# Fitting a minibinder to ribonuclease P protein

How can a small protein cover a surface where lysines and arginines lie beside exposed aromatic rings? Charged groups need polar partners to replace the water they shed, while rings suit nonpolar neighbours. That is the problem posed by our target, the bacterial ribonuclease P protein component.

Target sequence: MMNLNQEESDFSFPSRRHRIRKHRDFQAFFKSEGALSTGVVNTSFGWIRFRKNDLGYLRIAVSVSKKVSKKSTVRNRLKRVCSELLRLKKNDLKGYDIWVFIKFHTENVREELESAISKIYSM

Starting minibinder, 78 residues: GLEEFIKELREIGVSEEYIEVLAELYKQYPNEIQIEYASDLAELLAPPDEDDEDEYEDFSKMSPDEVKEYMISILKNQ

Co-folded model of the target and the binder:
């Protein structure tokens, strides 16, 4: 059985270009250009915002609220888990910017994130 | 209410300069649902811990005008 924590060693996914980094790019999730340019999926752990980009590849950001844990080691592990799950779907999500915000403790983050991803790229 | 909103922002570490901007926006946009989303994102305005592994620009380094623009875009599109 694969160890999920060790799959993040896949170095074929260049992390820098696949990260949403600039405040302007975060603001773009909220600038209305039409209902189809952005969206949100609410989950039991928080929310996932998505928008199409013109880059042809996936960019991601993961934020974890201190309400989930005051321990940075716990929050960083969640950031890594979510980042890896999104990286595994990079071909399905090409051309999207995806922002995951975790604000509640839950054991179902993986399954809910996978479900939300399917809704985003559905044909 | 407004006093509870301000208290929560202080508890999570948002600067008084940012709190002044956010309190003014609260008065202009009193919809509780919109403020709840703004509260989620306002947490990013508190400085991160030194060992946080966020790979994006530190939101707490924005100018007060940038914070205002950021929050208005959220409040108007909720």

All structures and binding effects here are computed predictions, not experimental findings. Each design is made from the best so far, called the parent, and compared with it. Target residues are always labelled as such; the others belong to the binder.

## The acidic loop and its flanking helices

The binder bearing P47N+E53N is predicted to fall far short of the parent. In the parent's loop, P47 only grazes target K66, while E53 contacts target N76 and forms a salt bridge with target R80. Asparagine cannot keep that charge pairing, but the variant has no reliable pose in which to check this explanation.

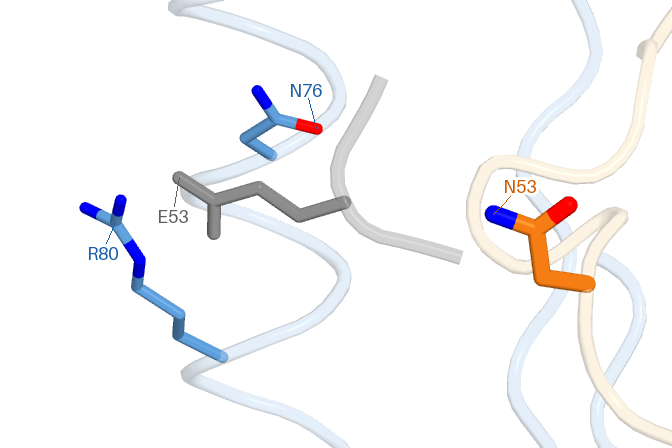
E53N laid onto the parent's pose, with the old side chain gray, the new one orange, and target N76 and R80 blue. Only one of the repeated predictions is pictured each time, with dashes for its possible hydrogen bonds; the text goes by what most predictions agree on, which may be fewer bonds.

E57R+E66R renders the binder far less potent in predicted binding. E57, in helix 4, lies along target R21, K22 and H23 and pairs with the lysine's charge; E66 merely brushes target Q27. Arginine plausibly meets repulsion here, though the variant cannot be placed with confidence.

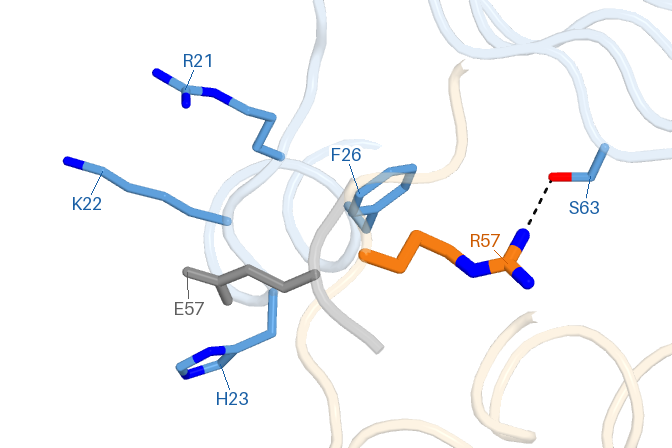
E57R beside target R21, K22 and H23.

D40P+E55G+Y70F is expected to impair binding. P40 rests against target W47, W99 and F101 but gives up the salt bridge to target K103, and G55 loses the one to target R19. F70 keeps contact with target Q27 and adds target H23. The extra packing may not repay the lost charges, and proline may also strain helix 3.

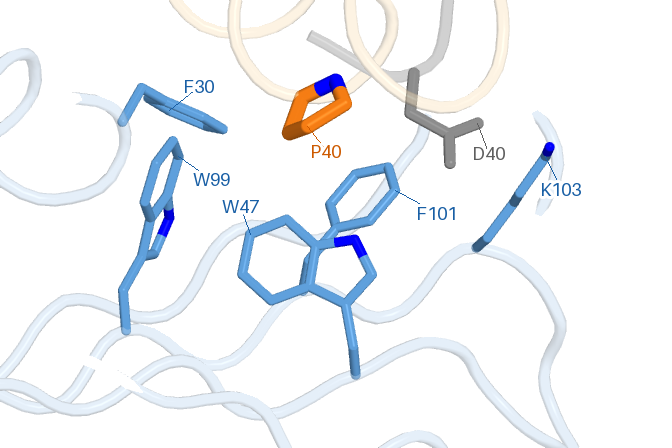
D40P among target W47, W99, F101 and K103.

The prediction for M62N+N77H places it far below the parent. M62 normally leans on target H23, while N77, in helix 5, touches target F30 and hydrogen-bonds to its backbone. No dependable pose emerges, and either mutation could be responsible.

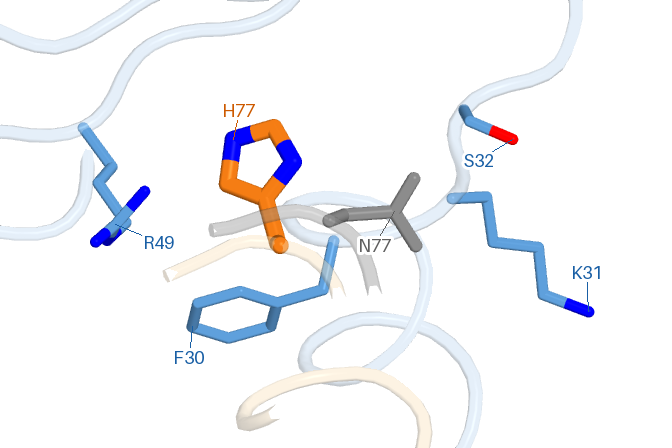
N77H near target F30, K31 and S32.

By the model's reckoning, the E53S+D54R+Y56R variant is a much weaker binder than the parent. It removes the acids paired with target R80 and K79, along with a ring that lies against target F26 and hydrogen-bonds to target S63. Its placement is uncertain, but adding arginines opposite a basic surface likely invites repulsion.

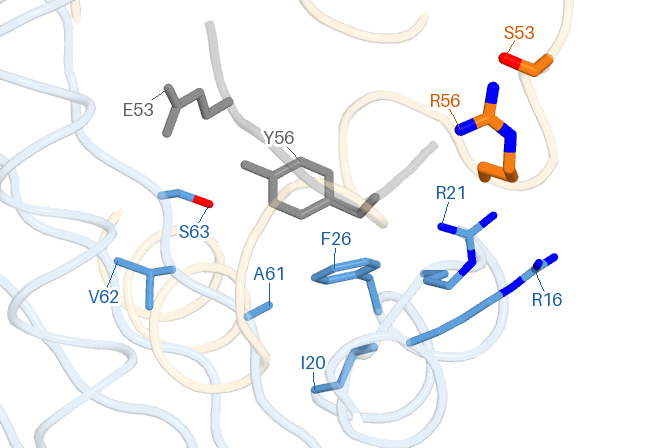
Y56R and E53S laid onto the parent's pose, with target R21, F26 and S63.

The binder bearing E53A+E57D+E66Q underperforms the parent by a wide computed margin. Alanine cannot form the salt bridge to target R80, and D57, although still acidic, has a shorter reach toward target K22. Geometry may matter as well as charge, but there is no trustworthy pose to show it.

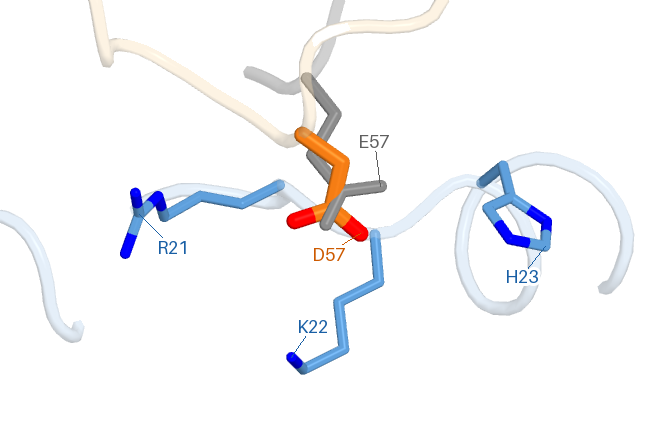
E57D beside target R21, K22 and H23.

D54F+Y56M+E57Y leaves the binder with much weaker predicted binding. F54 trades the salt bridge to target K79 for packing, and M56 loses the hydrogen bond to target S63. Y57 lies against target H23 and F26 without the glutamate's polar links to target R21 and K22. Nonpolar contact seems a poor substitute for this network.

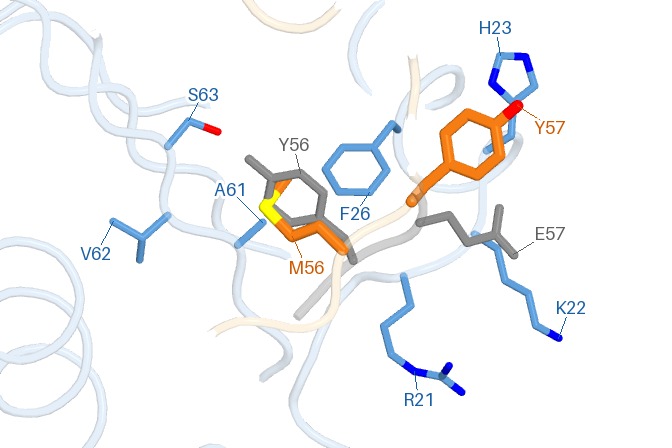
Y56M and E57Y with target R21, K22, H23, F26 and S63.

## Helix 3 and the target's strands

L44I+E55A+E57M is predicted to impair binding severely. L44 sits on target W99 and F101 in the parent, and isoleucine changes that side chain's shape. The other mutations remove the acids facing target R19 and K22. With no credible pose, these effects cannot be separated.

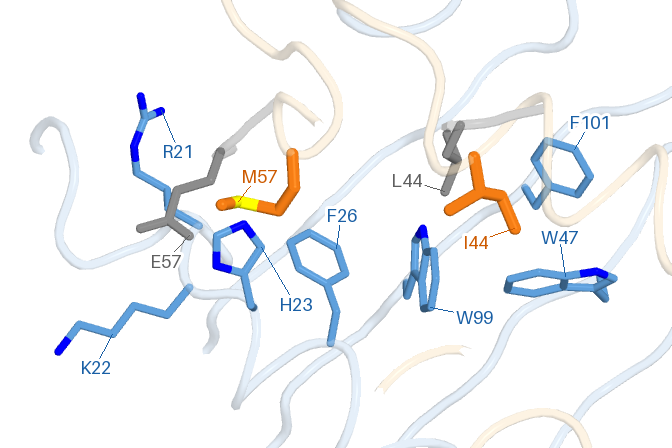
E57M and L44I with target K22, H23, W99 and F101.

Modelling puts L44Y+E57L+Y70R far below the parent. The binder adopts a different pose: L57 takes over target W99 and F101, Y44 moves to target K66, and position 70 loses its hold on target Q27. A new hydrophobic residue may be competing for the aromatic patch.

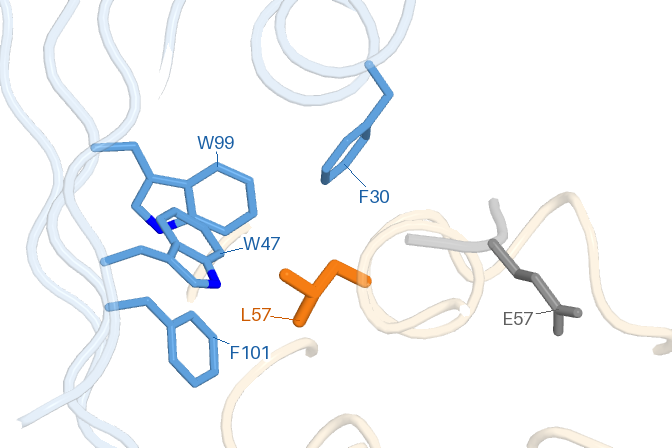
E57L with target W47, W99 and F101, the parent laid onto the new pose.

The model judges E8D+E43R a much weaker binder than the parent. E8, in helix 1, pairs with target K67, and E43 hydrogen-bonds to target S65 and the backbone of target K66. Shortening one acid and reversing the other's charge could disrupt both sites, though the resulting pose is unreliable.

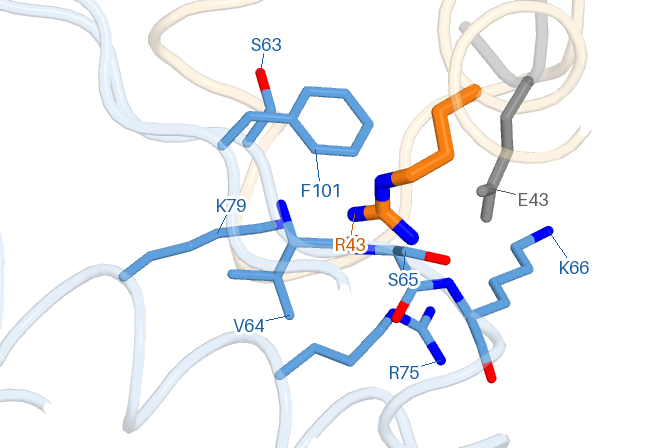
E43R laid onto the parent's pose, near target S65, K66 and R75.

## Around target F26, F30 and K79

The binder bearing D54N+Y70F is predicted to outperform the parent. N54 replaces the salt bridge to target K79 with a hydrogen bond. F70, lacking tyrosine's hydroxyl, packs against target F26 as well as target Q27, and S73 gains a hydrogen bond to that glutamine. Helix 5 may sit more snugly, although neither mutation is tested alone. Both are carried forward.

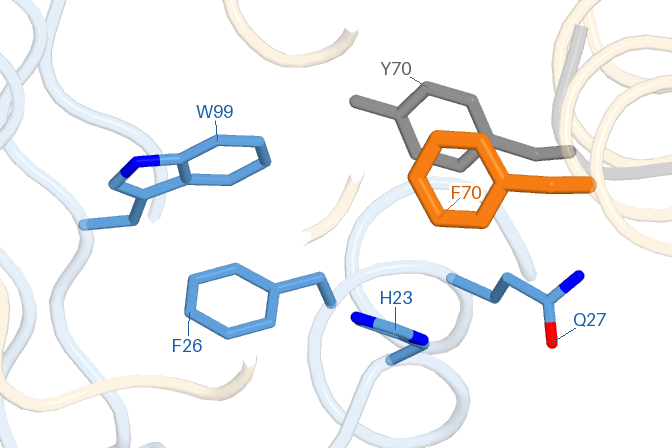
Y70F beside target H23, F26 and Q27.

Y37L+A38L+D52E renders the binder more potent in predicted binding than this new parent. Position 37 leaves target N42 and W47 for target F30, while L38 makes no lasting target contact. The longer E52 reaches both target R75 and K79, where the parent's aspartate pairs only with the arginine. Nearby, D58 gains contacts with target K22 and H23. Reach and packing may both contribute, and this design becomes the parent.

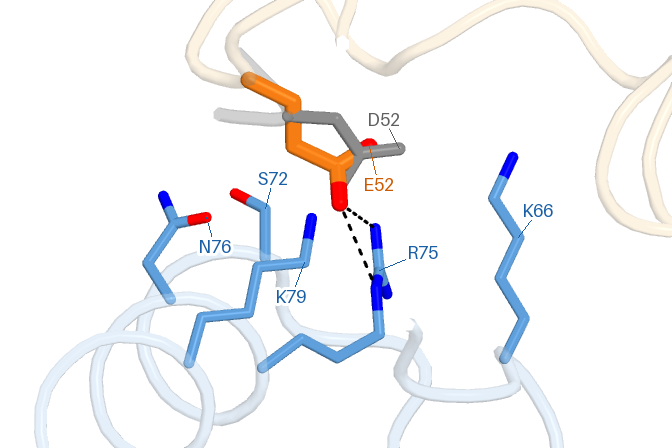
D52E among target S72, R75 and K79.

Y56N+M62L+I74V probably makes little difference to predicted binding, so the parent stays. N56 gives up target F26 and S63, L62 keeps target H23, and V74 keeps target F30. New packing elsewhere, including F70 against target F26, may offset the missing ring.

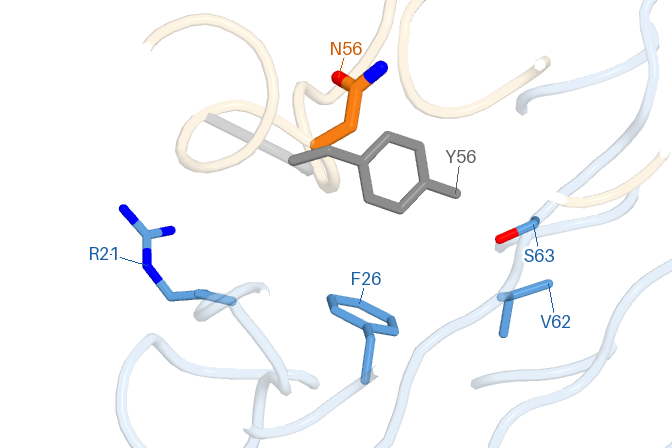
Y56N near target R21, F26 and S63.

The calculation places D40V+L44E+E55D far below the parent. V40 keeps target F101 but loses the polar bonds to target W47 and K103, and E44 abandons the packing against target W99. D55 retains its charge yet loses the salt bridges to target R19 and K79, suggesting that aspartate is too short.

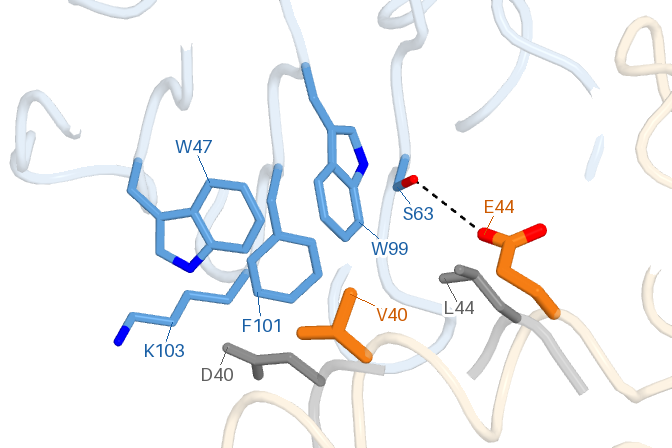
D40V and L44E with target W47, W99, F101 and K103.

## The loop facing target R19 and R21

By the model's reckoning, Y56Q+E69L is about as good a binder as the parent, which is retained. Q56 loses the hydrogen bond to target S63 but lies against target R21 and F26, again suggesting that the ring is dispensable. Position 69 only skims target Q27 with either side chain.

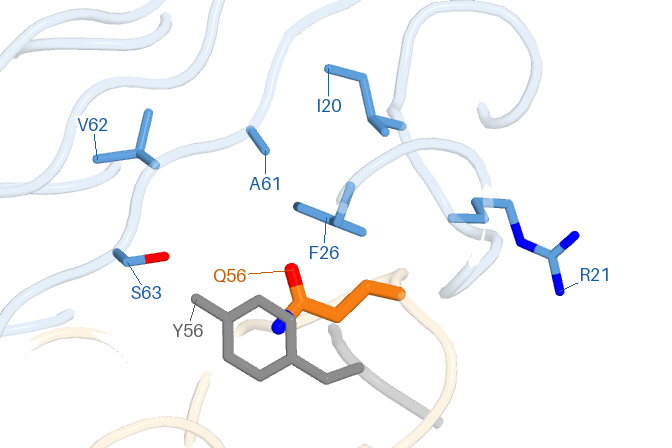
Y56Q beside target R21, F26 and S63.

The binder bearing P47E+E52D+E55G underperforms the parent in the prediction. E47 gains a backbone hydrogen bond to target K66, but D52 no longer reaches target R75, and G55 has no side chain to pair with target R19 or K79. The lost salt bridges likely outweigh the gain.

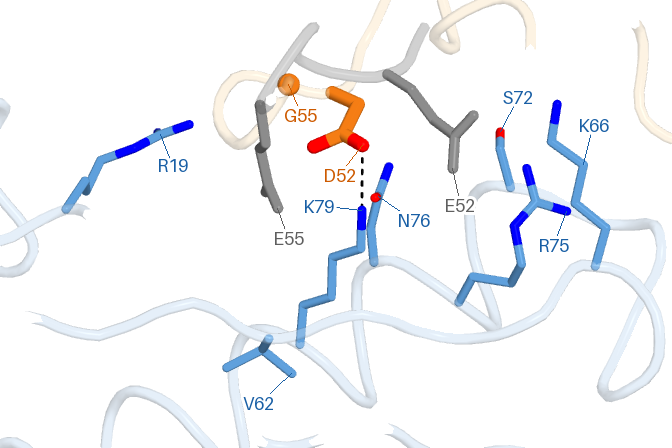
E52D and E55G with target R19, R75 and K79.

L37E+E55P makes the binder far less potent in modelled binding. E37 exchanges packing against target F30 for a salt bridge to target R49. P55 offers target R19 only a backbone hydrogen bond, so the new charge pair apparently fails to make up for what is lost.

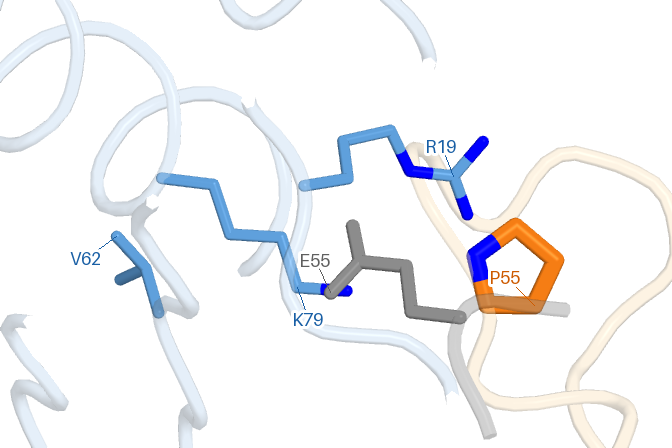
E55P near target R19, V62 and K79.

L37Y+E55G is expected to impair binding greatly. Y37 still touches target F30, while G55 again forfeits the salt bridges to target R19 and K79. The drop exceeds those of the other E55G designs, so tyrosine may add a cost of its own.

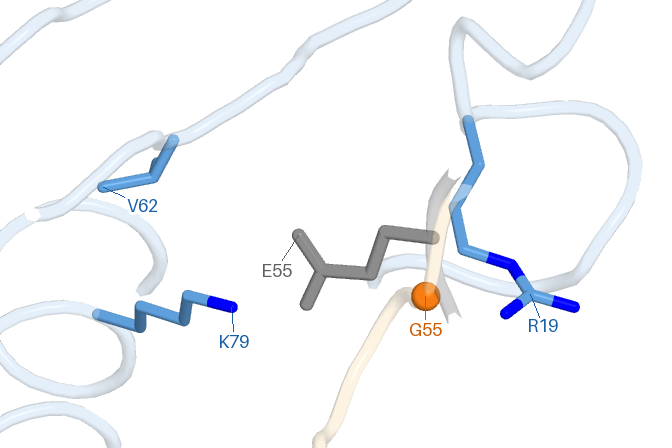
E55G near target R19, V62 and K79.

## The whole interface

The best design carries Y37L+A38L+D52E+D54N+Y70F. Its predicted binding is far better than the starting design's, and its interface is modelled with confidence.

Final sequence: GLEEFIKELREIGVSEEYIEVLAELYKQYPNEIQIELLSDLAELLAPPDEDEENEYEDFSKMSPDEVKEFMISILKNQ

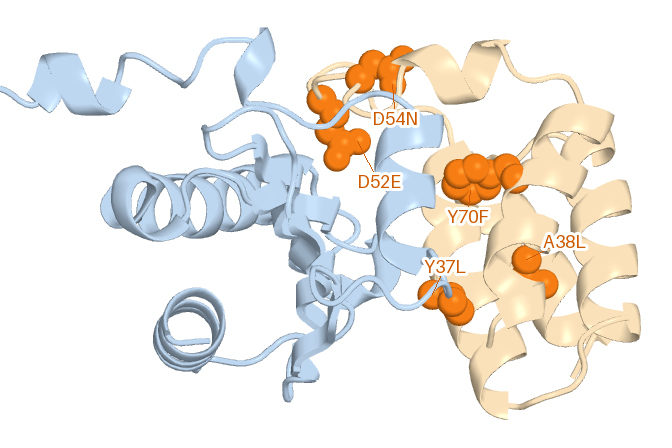
The final complex, with the target pale blue, the binder pale orange and the mutated side chains as orange spheres.

The predictions favor acids that reach particular basic residues: D40 for target K103, D49 for target K66 and R75, E52 for target R75 and K79, and E55 for target R19 and K79. Every design replacing E53, E55 or E57 fares worse, although in the final complex it is D58 that engages target K22 and H23. E8 and E43 add polar contacts around target S65 to K67.

They also favor hydrophobic side chains against the target's rings: L37 and I74 on target F30, L41 and L44 on target W99, and F59 and F70 around target H23. Position 54 accepts a neutral amide, as does position 56 in the later parent.

The changes to avoid, on these predictions, are arginines facing the basic surface, proline at position 40, replacement of L44, and shortening or removing the acids at 55 and 57. Because every design combines mutations, each of these single-position preferences remains an inference.